Q: What is the target?

A: It is a hemerythrin domain-containing protein from a Fulvivirga species, or possibly one domain of that protein. The site combines helical surface, bearing arginines and hydrophobic side chains, with nearby loops and both ends of the chain.

Q: The target sequence is: MRRHPSLIPLSRFHRSILFVALMVKKNAPAIQGYPTLLEDKTAYAFDFYNEKLKKHFEVEQQILFPQIAGKDQALDELIREMVQERVHLDNLFMKLQSRNVSEKQLNHLGNTLEKHIRKEERIFFQKIQQVFTSEELDQLKL

The starting antibody Fv is: VH: QVQLQESGAEVMKPGASVKISCKATGYIFIFYDAEWMKQRPGGGLEYIGEILYLLVLTYYNEKFKGKATFTADTSSNTAYMQLSSLTSEDSAVYYCARKLMMNSYWGQGTTLTVSS VL: DIELTQSPATLSVTPGDSVSLSCRASQSVRNNLHWYQQKSHEPPRLLIKYTNRLGSGIPSRFSGSGSGTDFTLSINSVETEDFGMYFCGQDYGSVYTFGGGTKLEIK

Here is the predicted structure of the unmutated complex.
């Protein structure tokens, strides 16, 4: 899969998001320095959301999306879908604040986050690259 | 402990191809991203590109498109860089590196000599 | 590509001296500027990440400062093991780039 240089920094952060999503699932690998117990995974996911992920979503929605909106009907529908999926993700993450979540709930969050990020890379970013010329993408301000 | 072990030094003729390996230990295979760098005598470092394995994505510095190709073998925890159509300008030390967890872990380097 | 210019090219000092190394970017890299040490026949080692955060296992005599286009690596009271090459590198742009290096050598 090819990625335009202007989108590469976002894709690099999406890898970090995928790592977190995989580490909070029930079948997560055991890696030294990363959580294995449900309570520790819950704290890890909630801290990542508040410290990094919310900011990333804000940058995309406030800075990226306005620059690409309005040129293509299918792309505009994808923008709307991405925003709605993030409302759902925000709700799932906010449930972690209580620290009273099941392994099934946390695994669902991990799967939902992974699916969202893979859709962003495989469908949404690919569509942006199809709609916009390389020169137009060079002008993105992020 | 994370370790990146690169393949041994290579002496090649112009026009040949070479495949440099980078074996990771202390990692889980699904997180096998790798960055590749070139260092000529005199110390300058150049970014060749990277494989973002989790995303199924490769990115090449435009200078190295067509020269370098990245692959990975999940069964052996090994990333590869192939350099094609070798010239004397390709003589350098080649490093693989990893930026998981905000740390830079580097292989020991692979010295490539292309005799003209 | 974002060009990184390091100065001076060579810095000769006596152990115990305090020094500063400069790195200038051709355009803003925000705080995405990292410092590496490279000793002879070794790979680079990360010293400072994101302008001012110490890498793992790095002595506190190393520090970083700056932002945007102008960055400084400081070594307080140079030790004999500190001699070698120092590179800045940026990962803000799509193409990572490195400075030409500063050689820290014994006077």
């Amino acid at each position: 899969m090819r990625r335009h240089p202007s989108l590469i920094p976002l894709s690099r952060f999406h890898r970090s998001i995928l790592f977190v999503a995989l580490m909070v699932k029930k079948n997560a690998p055991a890696i030294q320095g990363y959580p294995t117990l449900l309570e520790d995974k819950t704290a890890y996911a909630f801290d990542f959301y508040n410290e990094k992920l919310k900011k990333h979503f804000e940058v995309e929605q406030q800075i990226l999306f306005p620059q690409i909106a309005g040129k293509d009907q299918a792309l505009d529908e994808l923008i709307r879908e991405m925003v709605q999926e993030r409302v759902h993700l925000d709700n799932l993450f906010m449930k972690l604040q209580s620290r009273n979540v099941s392994e099934k709930q946390l695994n669902h969050l991990g799967n939902t986050l992974e699916k969202h990020i893979r859709k962003e890379e495989r469908i949404f970013f690919q569509k942006i690259q199809q709609v916009f010329t390389s020169e137009e993408l060079d002008q993105l301000k992020l | 402990q994370v370790q990146l072990q690169e393949s041994g030094a290579e002496v090649m003729k112009p026009g040949a191809s070479v495949k440099i390996s980078c074996k990771a230990t202390g990692y889980i295979f699904i997180f096998y991203d790798a960055e590749w760098m070139k260092q000529r005598p005199g110390g300058g470092l150049e970014y060749i590109g990277e494989i973002l394995y989790l995303l199924v994505l490769t990115y090449y510095n435009e200078k190295f498109k067509g020269k370098a190709t990245f692959t990975a073998d999940t069964s052996s925890n090994t990333a590869y860089m192939q350099l094609s159509s070798l010239t004397s300008e390709d003589s350098a030390v080649y490093y693989c590196a990893r930026k998981l967890m905000m740390n830079s872990y580097w292989g020991q380097g692979t010295t490539l000599t292309v005799s003209s | 590509d974002i060009e990184l210019t390091q100065s001076p090219a060579t810095l000769s000092v006596t152990p115990g001296d305090s020094v500063s190394l400069s790195c200038r970017a051709s355009q803003s890299v925000r705080n995405n500027l990292h410092w590496y040490q490279q000793k002879s026949h070794e790979p680079p080692r990360l010293l400072i990440k994101y302008t001012n955060r110490l890498g793992s296992g790095i002595p506190s005599r190393f520090s970083g400062s700056g932002s945007g286009t102008d960055f400084t690596l400081s070594i307080n009271s140079v030790e004999t093991e500190d001699f070698g090459m120092y590179f800045c590198g940026q990962d803000y742009g799509s193409v990572y780039t490195f400075g030409g290096g500063t050689k820290l050598e014994i006077k």

How should I read the results?

A: All structures and outcomes here are computed, reflecting how a model sees the interface rather than anything measured. H: and L: mark the antibody's heavy and light chains, each numbered sequentially, and target residues have no prefix. Each variant is built on the incumbent, the best design so far, and compared with it.

Q: What comes of H:Leu57 to Gln? This CDR-H2 leucine rests against Met1 and Arg3.

A: Predicted binding is much weaker, and the starting design stays. The variant has no reliable pose, so its contacts are unknown. A polar amide may be a poor partner for methionine and the hydrocarbon stem of arginine.

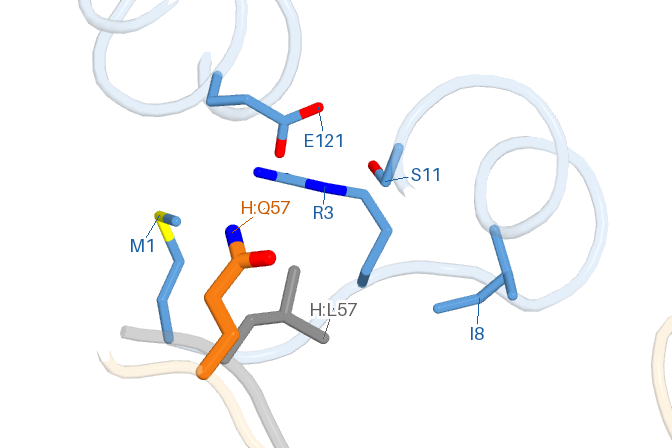
H:Leu57 to Gln near Met1 and Arg3, with the old side chain gray, the new one orange and target residues blue. Dashes in these pictures mark polar contacts in a single prediction; the description keeps to bonds found in a majority of the models.

Q: And L:Asp91 to Phe, in CDR-L3, where the aspartate only grazes Arg12?

A: The modelled interface deteriorates sharply, so the substitution is dropped. No dependable pose emerges. So faint a contact explains little, though the ring might crowd the loop, or the negative charge near Arg12 might be missed.

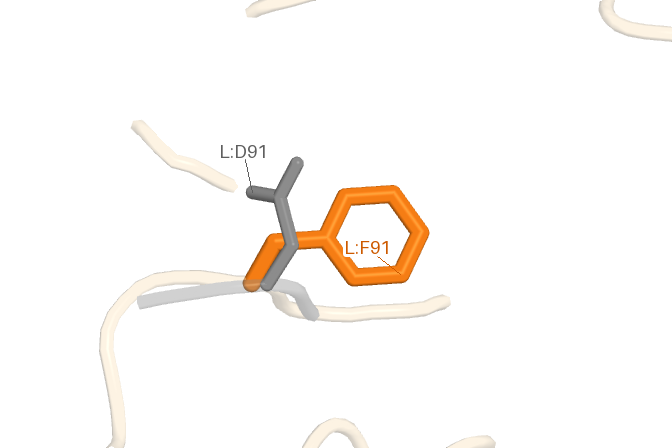
L:Asp91 to Phe, with no target residue close enough to be drawn.

Q: What about H:Ile30 to Met with H:Phe31 to Asn, in CDR-H1? The isoleucine brushes Leu22, while the phenylalanine lies against Phe19 and Leu22.

A: Predicted affinity decreases greatly, and neither is kept. The antibody cannot be placed with confidence. Taking a ring off a hydrophobic patch is a plausible cause, but the two effects cannot be separated.

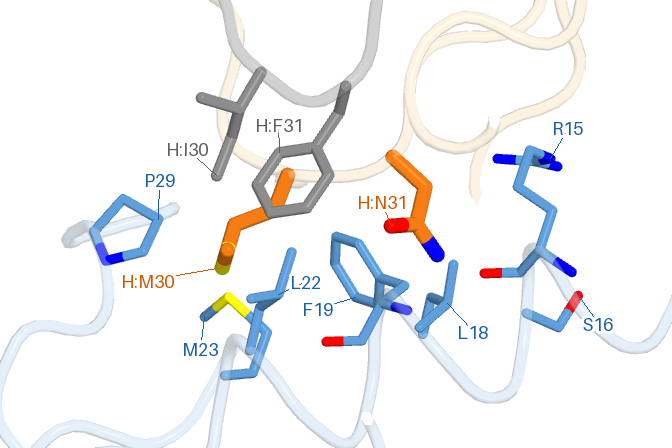
H:Ile30 to Met and H:Phe31 to Asn, beside Phe19 and Leu22.

Q: Take H:Leu57 to Tyr, H:Tyr59 to Lys and L:Tyr92 to Phe together. H:Leu57 contacts Met1 and Arg3, H:Tyr59 covers Pro5 and Ile8, and L:Tyr92 in CDR-L3 just reaches Pro9 and Leu142.

A: The incumbent stands, as predicted binding is far weaker. The pose is uncertain. Tyrosine may be too bulky at H:57, and lysine puts a positive charge by nonpolar residues on an arginine-rich face, but no single substitution can be blamed.

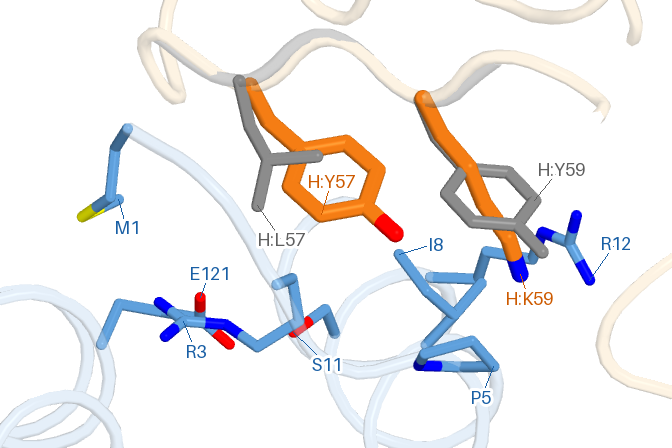
H:Leu57 to Tyr and H:Tyr59 to Lys, with Met1, Arg3, Pro5 and Ile8.

Q: How does H:Met101 to Val fare with L:Ser94 to Ala? The CDR-H3 methionine leans on Tyr34. The CDR-L3 serine touches Pro5 and hydrogen-bonds to Arg12 through its backbone.

A: The modelled interface improves, and this becomes the incumbent. H:Val101 sits against Ser16 instead of Tyr34. L:Ala94 keeps both the Pro5 contact and the backbone bond, and adds Ile8. A methyl group probably suits that nonpolar spot better than a hydroxyl, although either substitution could account for the gain.

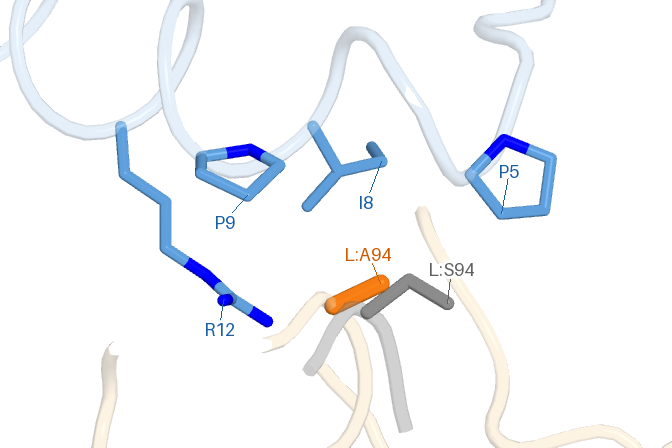
L:Ser94 to Ala among Pro5, Ile8, Pro9 and Arg12.

Q: What happens with H:Phe31 to Gln plus L:Tyr92 to Arg? In this incumbent's model, the phenylalanine only skims Arg15, and the tyrosine lightly touches Pro9 and Leu142.

A: There is a large decrease in predicted affinity, and both are discarded. H:Gln31 contacts Phe19 and Tyr34, and hydrogen-bonds to Tyr34 and, by its backbone, to Arg15. L:Arg92 merely brushes Leu142. Elsewhere, H:Ile28 gains Ile31, while H:Val56 loses a backbone bond to Met1. These contacts do not readily explain the drop; the lost ring or the added positive charge might.

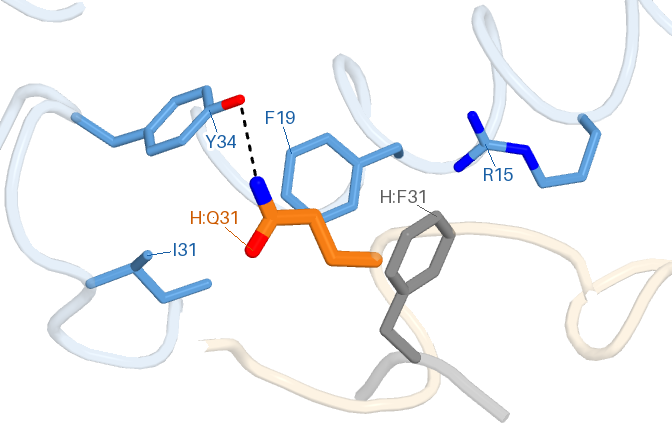
H:Phe31 to Gln, with Arg15, Phe19, Ile31 and Tyr34.

Q: What of H:Asn103 to Asp? This CDR-H3 asparagine hydrogen-bonds to Tyr34.

A: Predicted binding is stronger, so the aspartate is carried forward. It makes no lasting target contact itself, but H:Ile28 now meets Ile31 and H:Phe31 reaches Met23. The benefit seems indirect, perhaps from better seating of CDR-H1 or from extra negative charge facing a basic site.

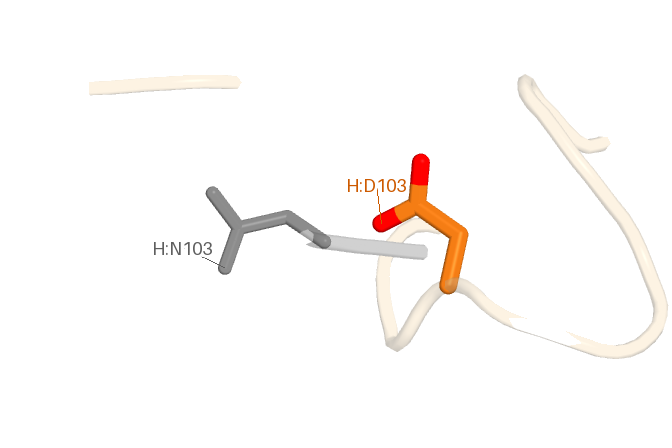
H:Asn103 to Asp, with no target residue near enough to appear.

Q: Its neighbour H:Met102 has no persistent target contact. What does H:Met102 to Arg do?

A: It makes the modelled interface deteriorate badly, and the methionine stays. The arginine lies against Gly33 and hydrogen-bonds to its backbone, while H:Ile28 loses Ile31. The new bond may come at the cost of CDR-H1 packing, and positive charge may be unwelcome here.

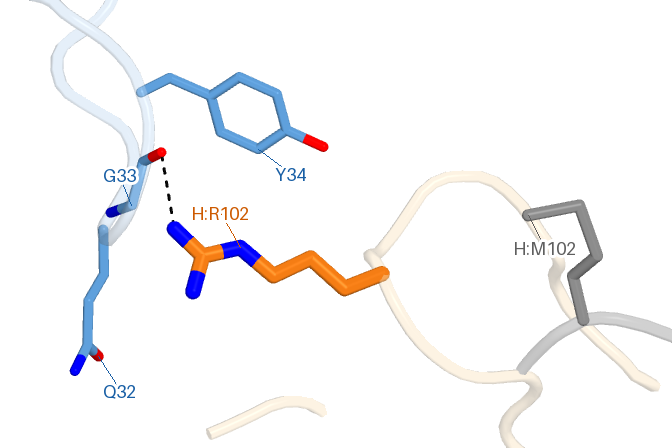
H:Met102 to Arg beside Gln32, Gly33 and Tyr34.

Q: Consider H:Leu55 to Phe with L:Tyr96 to Phe. The CDR-H2 leucine nestles among Ser11, Arg15 and Glu121. The CDR-L3 tyrosine lies against Arg12 and hydrogen-bonds to it.

A: Predicted affinity decreases steeply, and the pair is rejected. No trustworthy pose is found. Phenylalanine lacks the hydroxyl for bonding to Arg12, and a ring at H:55 may overfill the leucine's space. Either or both could matter.

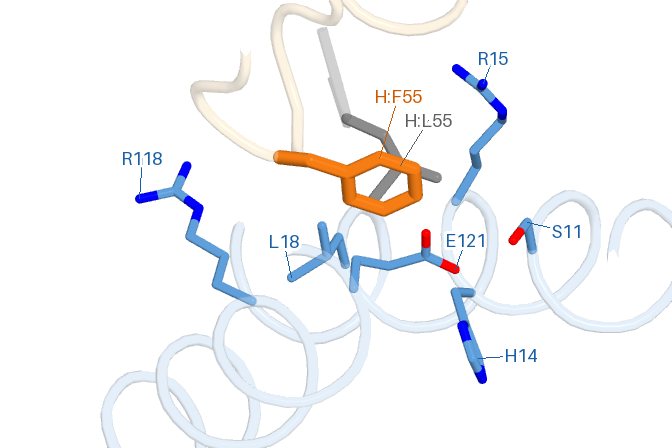
H:Leu55 to Phe, with Ser11, Arg15, Leu18 and Glu121.

Q: And H:Phe31 to Ser with H:Tyr59 to Phe? H:Phe31 now spans Phe19, Leu22, Met23, Pro29 and Ile31, with a backbone bond to Arg15. H:Tyr59 covers Pro5 and Ile8.

A: Predicted binding is weaker, leaving the incumbent in place. H:Phe59 retains both contacts, but H:Ser31 holds none steadily. The pose moves, with H:Ile30 reaching Phe19 and H:Ile28 leaving Pro29 and Ile31. This points toward the missing ring at H:31, consistent with the asparagine and glutamine variants, though none isolates that position.

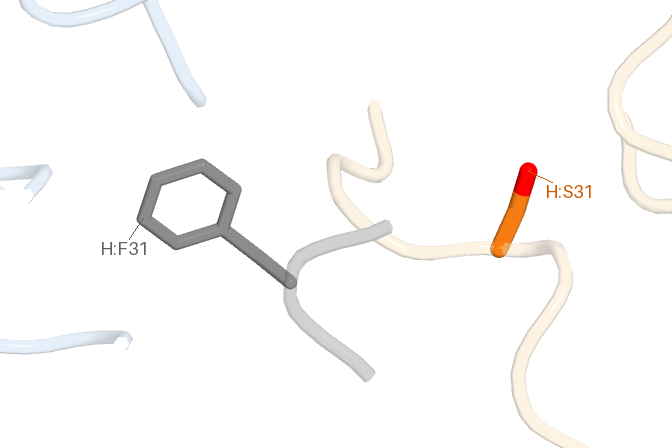
H:Phe31 to Ser, with no target residue within drawing range.

Q: What follows from H:Asp33 to Glu and H:Leu54 to Pro? The CDR-H1 aspartate lies against Arg15 in a salt bridge. The CDR-H2 leucine contacts Arg15, Leu18, Phe19 and Leu22, and its backbone bonds to Arg118.

A: A severe deterioration of the modelled interface rules the pair out. The pose is unreliable. Glutamate keeps the charge but may be too long for the bridge, while proline could distort the loop and cover less of the helix.

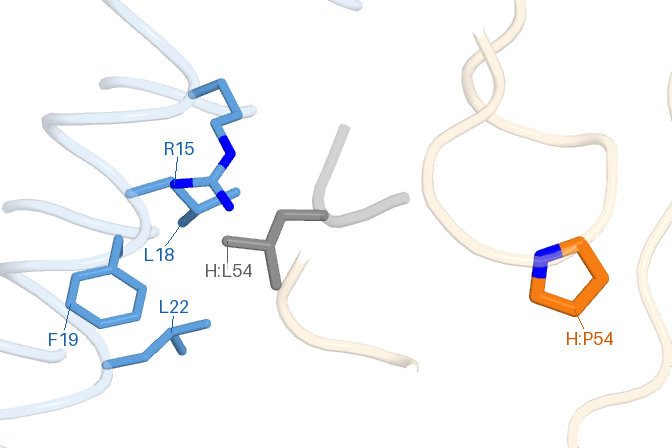
H:Leu54 to Pro facing Arg15, Leu18, Phe19 and Leu22.

Q: How about H:Leu57 to Met with L:Tyr96 to Lys? The leucine still rests on Met1 and Arg3, and the tyrosine both contacts and hydrogen-bonds to Arg12.

A: Predicted binding is much weaker, so neither is adopted. The model settles on no convincing pose. Lysine would plausibly repel Arg12 and, like phenylalanine, lacks the tyrosine hydroxyl. Methionine preserves hydrophobicity at H:57, but leucine's shape may matter too.

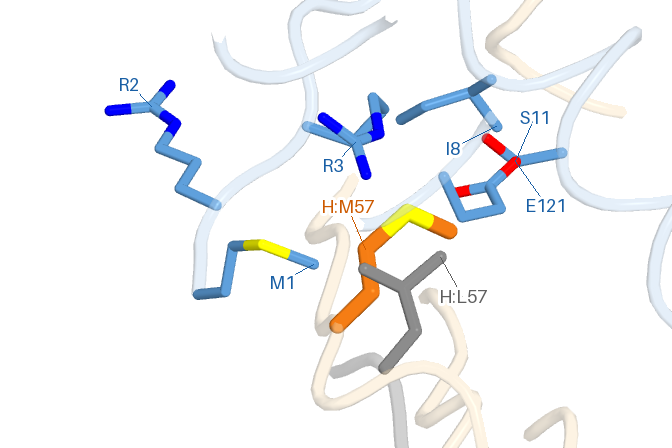
H:Leu57 to Met, with Met1, Arg3 and Ile8.

Q: What does H:Ile28 to Pro do? This CDR-H1 isoleucine sits against Pro29 and Ile31.

A: Predicted affinity is essentially unchanged, and the incumbent remains. The proline keeps Ile31 and gives up Pro29, suggesting that a compact nonpolar residue is enough here.

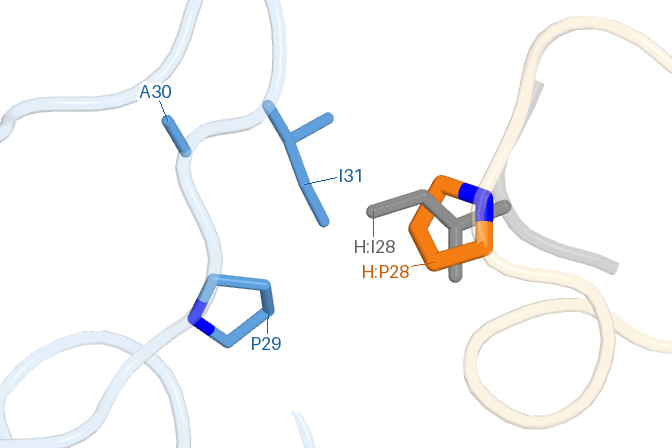
H:Ile28 to Pro beside Pro29, Ala30 and Ile31.

Q: And H:Ile28 to Pro combined with H:Tyr32 to Phe and H:Val56 to Asp? The isoleucine contacts Pro29 and Ile31, H:Tyr32 in the same loop grazes Arg15 and Ile31, and the CDR-H2 valine brushes Met1.

A: Predicted affinity increases, and all three enter the new incumbent. H:Pro28 holds Ile31, H:Phe32 has no stable target contact, and H:Asp56 still only brushes Met1. Elsewhere, L:Arg30 gains a hydrogen bond to the Leu142 backbone, and H:Tyr59 loses Pro5. Since proline alone is neutral, the gain probably needs at least one of the other two. Their contacts do not explain it, though added negative charge could help.

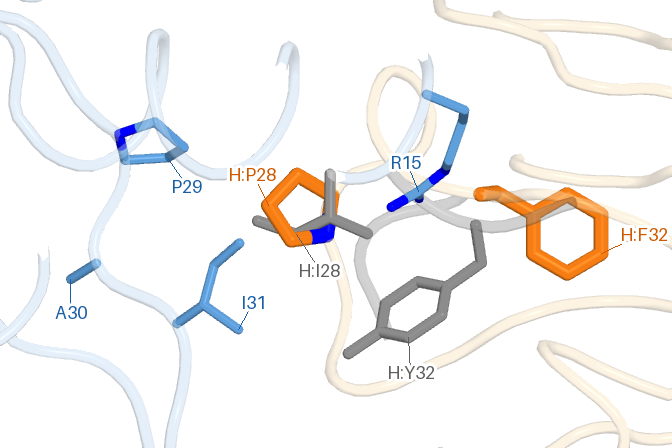
H:Ile28 to Pro and H:Tyr32 to Phe, with Arg15, Pro29 and Ile31.

Q: Which design is best overall?

A: That incumbent, which carries H:Pro28, H:Phe32, H:Asp56, H:Val101, H:Asp103 and L:Ala94. Its predicted binding is far stronger than the starting design's, and its interface is modelled with confidence.

Its sequence is: VH: QVQLQESGAEVMKPGASVKISCKATGYPFIFFDAEWMKQRPGGGLEYIGEILYLLDLTYYNEKFKGKATFTADTSSNTAYMQLSSLTSEDSAVYYCARKLVMDSYWGQGTTLTVSS VL: DIELTQSPATLSVTPGDSVSLSCRASQSVRNNLHWYQQKSHEPPRLLIKYTNRLGSGIPSRFSGSGSGTDFTLSINSVETEDFGMYFCGQDYGAVYTFGGGTKLEIK

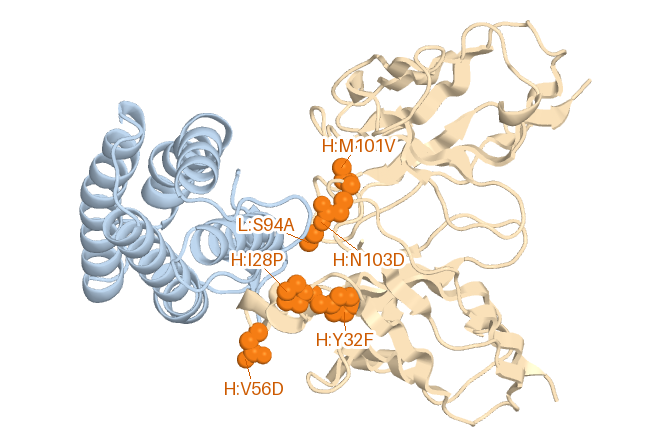
The whole final complex, with the target pale blue, the binder pale orange and side chains that differ from the start as orange spheres.

Q: What does this target want from a binder?

A: The predictions favor acidic and hydrogen-bonding partners for two target arginines. Arg12 forms a salt bridge with H:Glu50 and hydrogen bonds with H:Tyr47, L:Tyr96 and the backbones of L:Gly93 and L:Ala94. Arg15 pairs with H:Asp33.

Around these, they favor well-fitted hydrophobic side chains: an aromatic ring at H:31 over Phe19 and Leu22, leucines at H:52, H:54 and H:55 along the helix, and leucine at H:57 against Met1 and Arg3. Small nonpolar residues suit L:94 by Pro5 and Ile8, and H:28 by Ile31. Aspartate at the margin is favored at H:103 and at least tolerated at H:56.

They disfavor polar replacements at H:31 and H:57, disturbing the partners of Arg12 and Arg15, a bulky ring at L:91, and added lysine or arginine, although much of this evidence comes from combined substitutions. A new hydrogen bond alone is no assurance of stronger predicted binding.